# Mutations in a minibinder against endothelin-converting enzyme 2

The target is endothelin-converting enzyme 2.

Target sequence: MSSQSELKELSSPTFWDNRYTTSNTDQDGDENPETTIESFEWFRDFSKLRPFLEKWLPGPGGEEKILHLGCGNSTLTADLHTLGYTHQLSVDFSHVVIQAMKLKYAALGGDTEWRVMDVRALEMGDASVDVAVDKGTLDAFLYGSLWDRGGGEGECWEVARVLKPGGRWLYITYRQPHFMKPLLVRDDKWEVEVEVLEDPDGGGGFEYFGFIMKRHQNR

Starting binder sequence: MSEALDRIQQYLDRLFKRLQRLEEQPSSRDNKAQIRSVTDQMKAGQKFLREVYAREERERRRRQ

Predicted complex (target, then binder):
């Protein structure tokens, strides 16, 4: 009962709005632009994700568009921009976080965009992105009755719609492949591959997995 | 999915939420110790989940 309530809260835009607002406020209520939203890696810092991302992203410096599903206050968009990925769209359903991230990262330029969207109903055209990246967003929609068109299945169908033929959806989670792979299979849309994400520093943390949905070239 | 696997996964999700809260707090000796403790619990929980899954798969095969 309480576990189900906690998981349902994780899927709510109000929960994320409150979390980002609390993170931005100090005791005096003053805001410093550089500390308005502190960067926060929900799973692992970028150095640990970089080998996986570099393997499955297209080469940098091109025109390939990367969609970040539920970007939160993650530094991932900025980290990838540093590597030469300038065509990025970061979406989140929290107005508070998107406004803060626009301000924090304004210097990245106009090809790196930030928009308020619900990943379960993306305001984007079919076959409009080359890569979609999810780090922790789908996880919020997986418990109990939350796996349906109004939740996790909804995100899967929207990603299948917006991803170009030959594109890739990269999903990073700590959840085990035997649990996640059956939920992600769409034989008519993509092949699913899974990698265990190794800690390059050998720090002995818990396991993370990278799921790669490789959209078929012909549809 | 069995009820046991669901309960273990929910336990891991509670630990992950706690880890998120700890990582938002100012760094301190106590804070770092709690992060290490929760991380170790997540490792143990992942191992346990794999063990339960393997046991349930063996039992399912025997019933075939």
């Amino acid at each position: 009962m309480s576990s189900q309530s906690e998981l349902k809260e994780l899927s709510s835009p109000t929960f994320w709005d409150n979390r980002y607002t609390t993170s931005n406020t100090d005791q005096d209520g003053d805001e410093n632009p550089e500390t308005t939203i502190e960067s926060f890696e929900w799973f692992r810092d970028f150095s640990k994700l970089r080998p996986f991302l570099e393997k499955w992203l297209p080469g940098p410096g091109g025109e390939e568009k990367i969609l970040h599903l539920g970007c939160g206050n993650s530094t991932l968009t900025a980290d990838l921009h540093t590597l030469g990925y300038t065509h990025q769209l970061s979406v989140d359903f929290s107005h508070v976080v998107i406004q803060a991230m626009k301000l924090k990262y304004a210097a990245l330029g106009g090809d790196t965009e930030w928009r308020v969207m619900d990943v379960r109903a993306l305001e984007m055209g079919d076959a409009s992105v080359d890569v979609a990246v999810d780090k922790g967003t789908l996880d919020a929609f997986l418990y109990g009755s939350l796996w349906d068109r109004g939740g996790g299945e909804g995100e899967c169908w929207e990603v299948a719609r917006v991803l170009k033929p030959g594109g890739r959806w990269l999903y990073i989670t700590y959840r085990q492949p035997h649990f996640m792979k059956p939920l992600l299979v769409r034989d008519d849309k993509w092949e699913v591959e899974v990698e265990v994400l190794e800690d390059p520093d050998g720090g002995g943390g818990f396991e993370y997995f990278g799921f790669i949905m490789k959209r078929h070239q012909n549809r | 999915m069995s009820e046991a696997l669901d309960r273990i996964q929910q336990y891991l999700d509670r630990l992950f939420k706690r880890l998120q809260r700890l990582e938002e707090q100012p760094s301190s000796r106590d804070n770092k110790a709690q992060i290490r403790s929760v991380t170790d619990q997540m490792k143990a929980g992942q191992k346990f989940l794999r063990e339960v899954y393997a046991r349930e798969e063996r039992e399912r095969r025997r019933r075939q």

Every structure and binding outcome described here is computed, and none is measured.

## Q46F

Computationally, the binder carrying Q46F binds less favorably than the starting design, which serves as the reference. On binder helix 2, Gln46 hydrogen-bonds to the backbone of target Tyr174 and Glu207 and rests against target Phe206 and Glu207. The mutant cannot be placed reliably on the target, plausibly because a phenyl ring cannot replace the amide's hydrogen bonds. Gln46 stays.

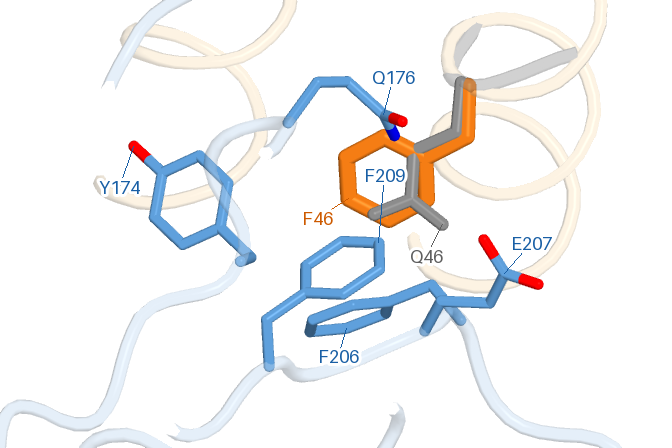
Q46F laid onto the reference pose, with the old side chain in gray, the new one in orange, and target residues including Tyr174, Phe206 and Glu207 in blue. Here and below, any dashes link polar atoms that lie close in one sampled model; the text counts only contacts that most of the models share.

## L49F

Carrying L49F, the binder is improved in predicted binding relative to the reference. Leu49, on binder helix 2, lies against target Gln176 and His178; phenylalanine keeps both and also reaches target Phe179. The pose shifts, adding contacts from binder helix 1 to target Leu7, Ser11 and Phe40, while binder Gln46 leaves target Phe206. The larger ring probably covers the partly aromatic patch around it more fully. This mutant becomes the reference.

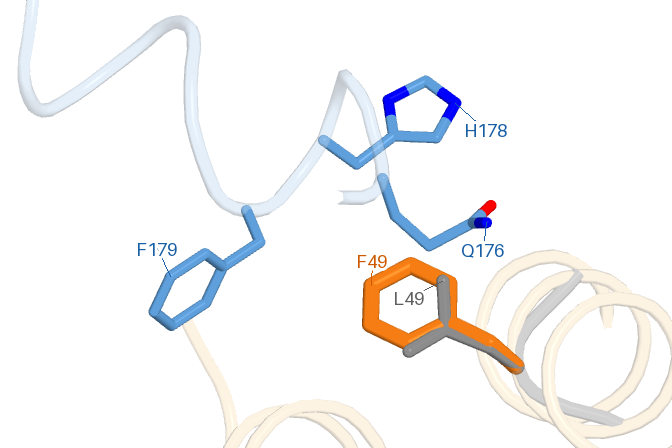
L49F beside target Gln176, His178 and Phe179, with the old binder laid onto the new pose.

## L12I

In modelled binding, L12I leaves the binder on par with the reference. Leu12, on binder helix 1, only grazes target Tyr174 and Gln176. Isoleucine settles against that tyrosine, and binder Phe16 gains contact with target Trp42, but these additions bring no evident benefit. The two similarly sized hydrophobic residues seem interchangeable, and Leu12 is retained.

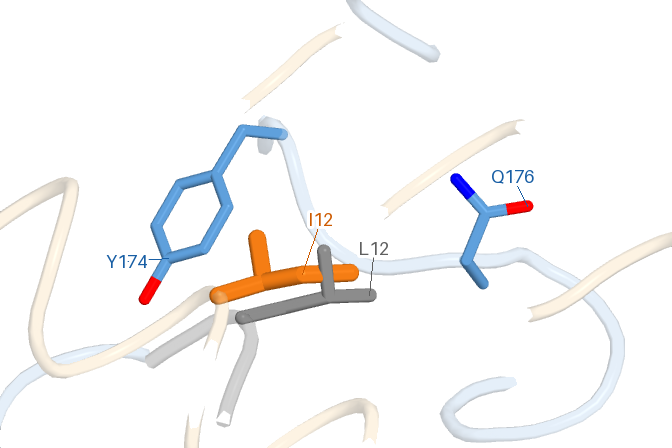
L12I beside target Tyr174 and Gln176.

## Q46V

Should Q46V be made, recognition of the target is expected to deteriorate sharply. Binder Gln46 bonds to the backbone of target Tyr174 and Glu207, whereas the valine mutant yields no trustworthy pose. Since a small and a large nonpolar residue both fare poorly here, the missing amide is a likelier cause than size alone. The reference is unchanged.

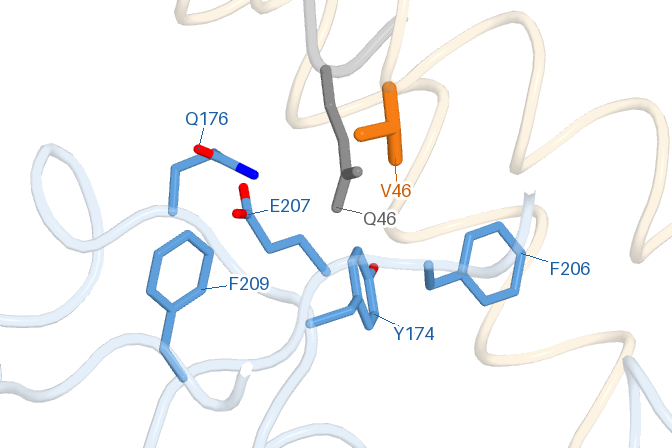
Q46V among target Tyr174, Gln176, Phe206, Glu207 and Phe209.

## T39F

The T39F mutant underperforms the reference in predicted binding. Thr39, on binder helix 2, just brushes target Gly205 and Phe206. Phenylalanine engages target Phe40 and Phe206, but binder Ile35 loses target Phe40, and binder Gln46 trades target Gln176 for Phe206. The ring may make its contacts at the expense of better ones nearby. Thr39 is kept.

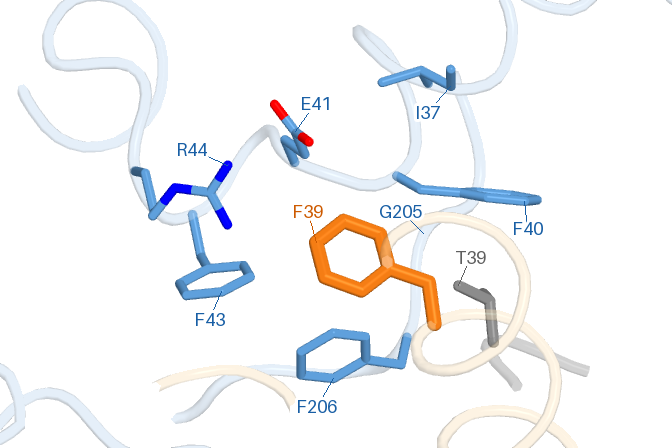
T39F with nearby target residues, including Phe40, Gly205 and Phe206.

## L12Y

By computation, the binder carrying L12Y binds far less favorably than the reference. Binder Leu12 makes only glancing contact with target Tyr174 and Gln176, yet with tyrosine the binder's placement becomes uncertain. Given that isoleucine is tolerated, the space may suit a compact aliphatic group but not a long ring with a polar tip. The mutation is set aside.

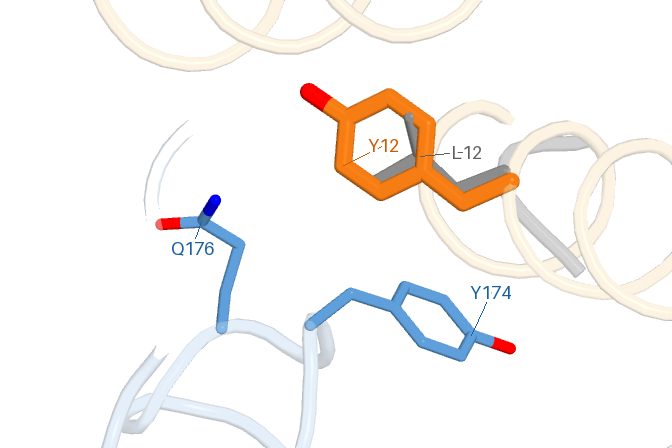
L12Y next to target Tyr174 and Gln176.

## F16L+R18G

With F16L+R18G, the binder is greatly impaired in predicted binding relative to the reference. On binder helix 1, Phe16 sits among target Phe43, Tyr174, Phe206 and Tyr208, while binder Arg18 has no consistent target partner. The mutant has no dependable pose. Leucine may fill the aromatic cluster poorly, and glycine may destabilize the helix, but their effects cannot be separated. Neither is carried forward.

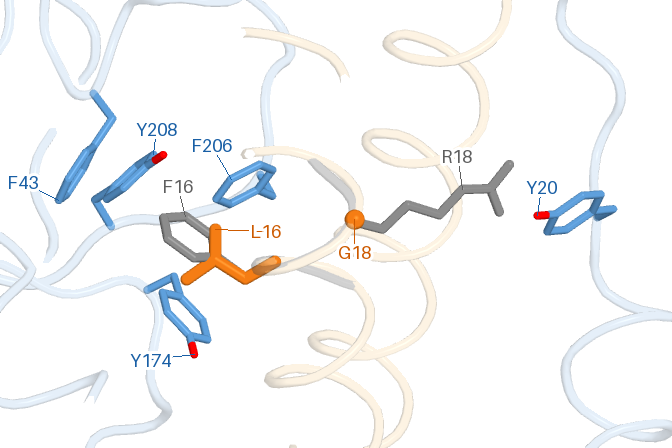
F16L+R18G laid onto the reference pose, with target residues including Phe43, Tyr174, Phe206 and Tyr208.

## K17F+E23R

In binding the target, K17F+E23R is predicted to make the binder superior to the reference. On binder helix 1, Lys17 contacts target Tyr143, and phenylalanine adds target Leu7, Leu10 and Trp42. Further along that helix, Glu23 rests on target Phe40, whereas arginine only skims target Tyr208. The pose moves: binder Phe16 gains target Trp42, while binder Glu3, Arg7 and Ile35 lose contacts. Burying a ring in a hydrophobic patch is a plausible explanation, although neither mutation is tested alone. Both enter the reference.

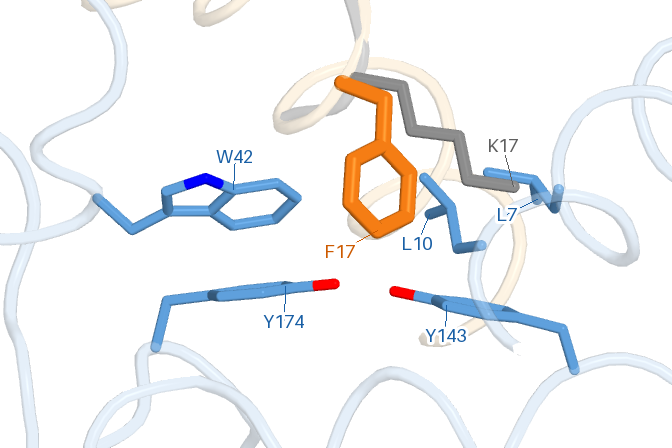
K17F near target Leu7, Leu10, Trp42 and Tyr143, with the old binder laid onto the new pose.

## F17L

If F17L is made, predicted recognition of the target continues essentially unaltered. Leucine at binder position 17 keeps the ring's contacts with target Leu7, Leu10 and Trp42 but loses target Tyr143. This patch appears to accept hydrophobic bulk without requiring aromaticity. The reference keeps Phe17.

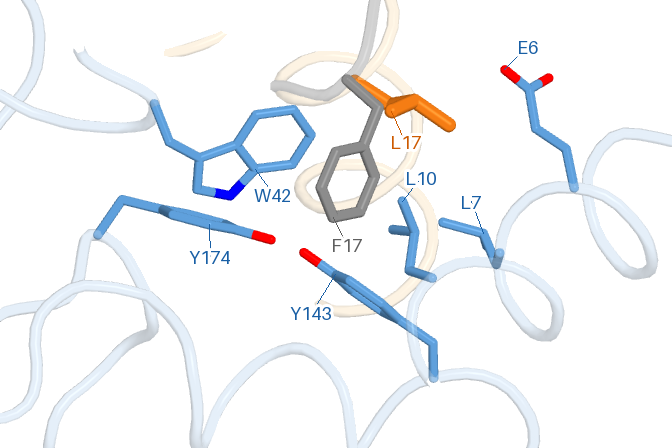
F17L with target residues including Leu7, Leu10, Trp42 and Tyr143.

## M1N+Q9H

The computed binding of the M1N+Q9H mutant falls short of the reference. In the binder's terminal loop, asparagine touches target Phe179 as methionine does. Gln9, on binder helix 1, lies against target Arg175 and Phe179 and hydrogen-bonds to the backbone of target Gln176; histidine keeps the packing but bonds to the arginine instead. As the pose shifts, binder Asp13 and Thr39 lose their packing against target Tyr174 and Gly205, respectively. The lost backbone bond may matter, but so may the loss of methionine's hydrophobic surface. Neither mutation is kept.

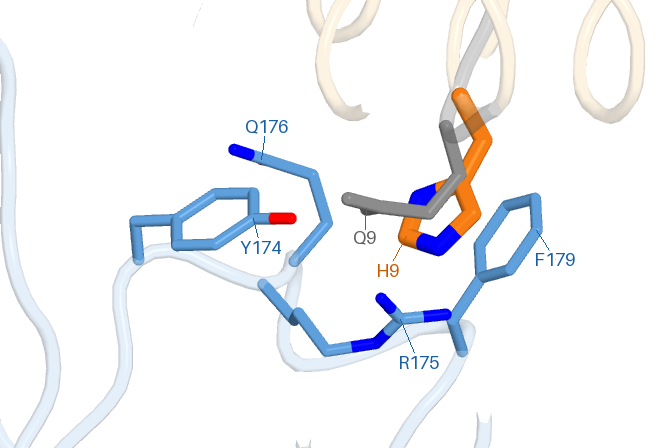
Q9H among target Tyr174, Arg175, Gln176 and Phe179.

## E24Q+K32E

Computationally, the binder carrying E24Q+K32E binds comparably to the reference. Glu24, on binder helix 1, forms a salt bridge with target Arg19 and touches target Phe40. In a shifted pose, glutamine keeps both partners, with a hydrogen bond replacing the salt bridge. Position 32 on binder helix 2 makes no persistent target contact with either charge, which may explain its tolerance. The reference stands.

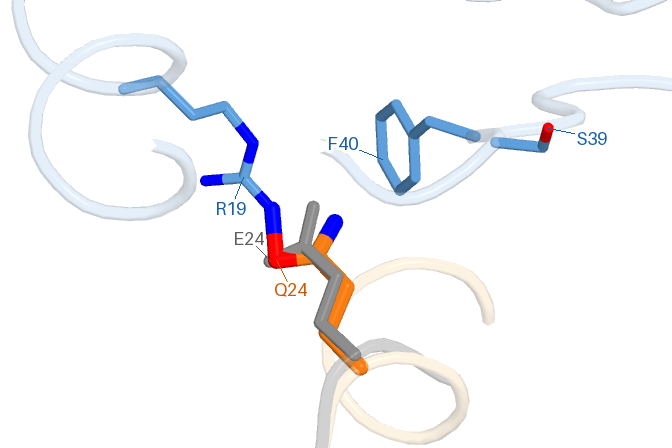
E24Q in the double mutant, near target Arg19, Ser39 and Phe40.

## E24Q

Carrying E24Q alone, the binder is about unchanged in predicted binding. The pose again shifts, and glutamine hydrogen-bonds to target Arg19 and the backbone of target Ser39 while staying against target Phe40. Neutral hydrogen bonds apparently substitute for the salt bridge, and the matching outcome suggests that K32E has little effect. Binder Glu24 remains.

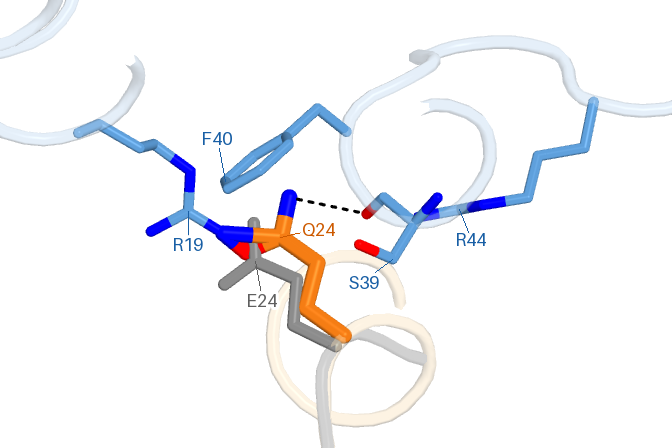
E24Q beside target Arg19, Ser39, Phe40 and Arg44.

## T39L

In modelled binding, T39L makes the binder far inferior to the reference. Binder Thr39 now rests on target Gly205. Leucine contacts target Phe206 instead, the pose shifts, and binder Asp13 loses its packing against target Tyr174. Both larger, nonpolar replacements fare worse than threonine, suggesting that this glycine-rich target loop prefers a small or polar neighbor. The contacts do not explain why leucine is so costly. Thr39 stays in the binder.

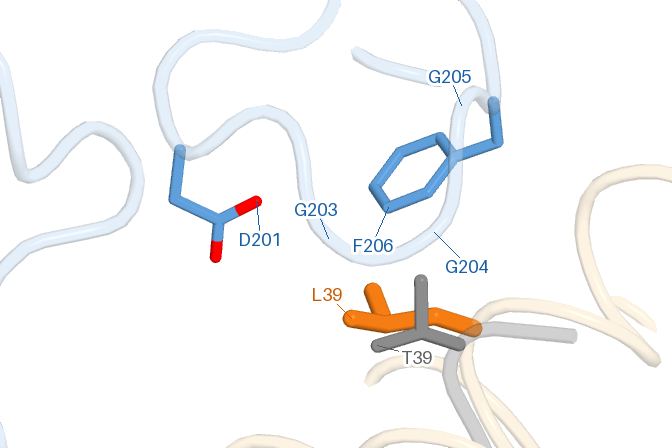
T39L beside target Asp201, Gly203, Gly204, Gly205 and Phe206.

## F16H

Should F16H be made, recognition is expected to stay much as in the reference. Binder Phe16 contacts target Trp42, Tyr174, Phe206 and Tyr208. In a shifted pose, histidine exchanges target Trp42 for Phe43 and hydrogen-bonds to target Tyr208, as does binder Arg23. Binder Arg21 meanwhile approaches the like-charged target Arg19, perhaps offsetting these bonds. A flat ring may be what this cluster needs, though leucine is seen only alongside R18G. The reference retains Phe16.

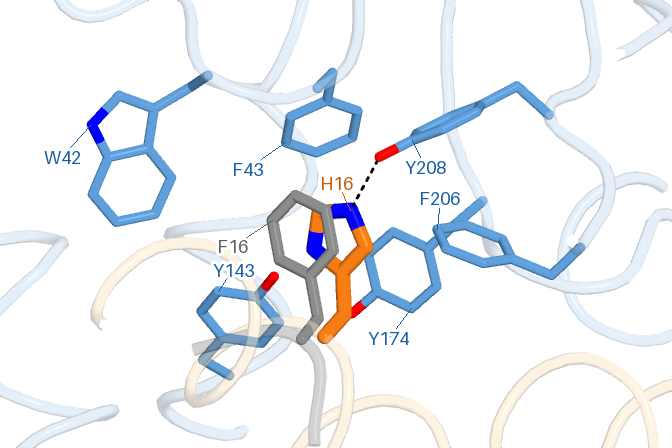
F16H with target residues including Trp42, Phe43, Tyr174, Phe206 and Tyr208.

## D6I

The D6I mutant outperforms the reference in predicted binding. Asp6, on binder helix 1, scarcely reaches target Phe179, whereas isoleucine lies against target Tyr143. The pose shifts, and binder Asp13 gives up its contact with that tyrosine. A hydrophobic side chain probably suits this aromatic surface better than a carboxylate, which is costly to remove from water. The mutation is carried forward.

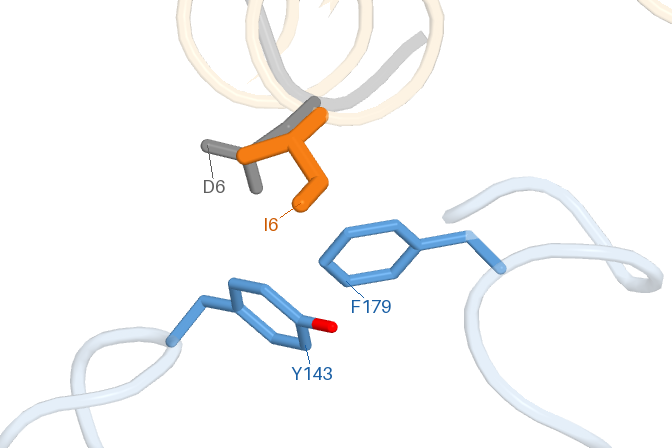
D6I near target Tyr143 and Phe179.

## D6I+K17F+E23R+L49F

The best design overall combines these four mutations and is predicted to bind far better than the starting design, with a confidently modelled interface.

Final binder sequence: MSEALIRIQQYLDRLFFRLQRLREQPSSRDNKAQIRSVTDQMKAGQKFFREVYAREERERRRRQ

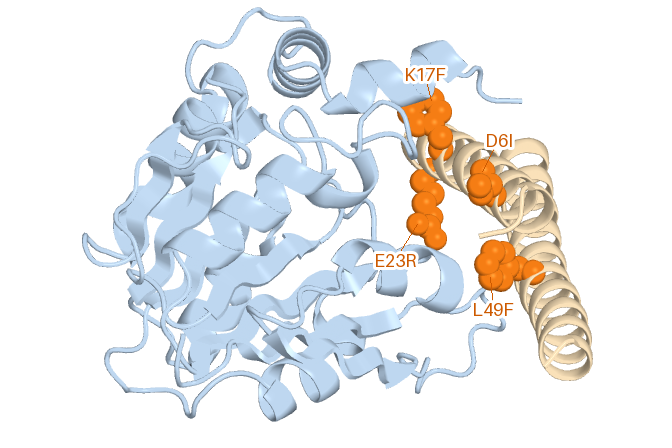
The final complex, with the target in pale blue, the binder in pale orange, and the side chains of D6I+K17F+E23R+L49F as orange spheres.

The predictions favor a binder that covers the target's hydrophobic patches while keeping its polar anchors. On binder helix 1, they favor a hydrophobic residue at position 6, a compact aliphatic one at 12, a ring at 16 for the aromatic cluster, and phenylalanine or leucine at 17. On helix 2, they favor phenylalanine at 49, against target His178 and Phe179, and glutamine at 46, bonded to the target backbone. Binder Gln9 supplies another backbone bond, and binder Asp13 and Arg50 form salt bridges with target Arg175 and Glu207, although their individual contributions are untested. Binder position 24 accepts glutamate or glutamine.

The predictions disfavor nonpolar replacements for binder Gln46, tyrosine at position 12, and bulky hydrophobic residues at 39, where threonine is preferred. They also disfavor F16L+R18G and M1N+Q9H, each judged only as a pair.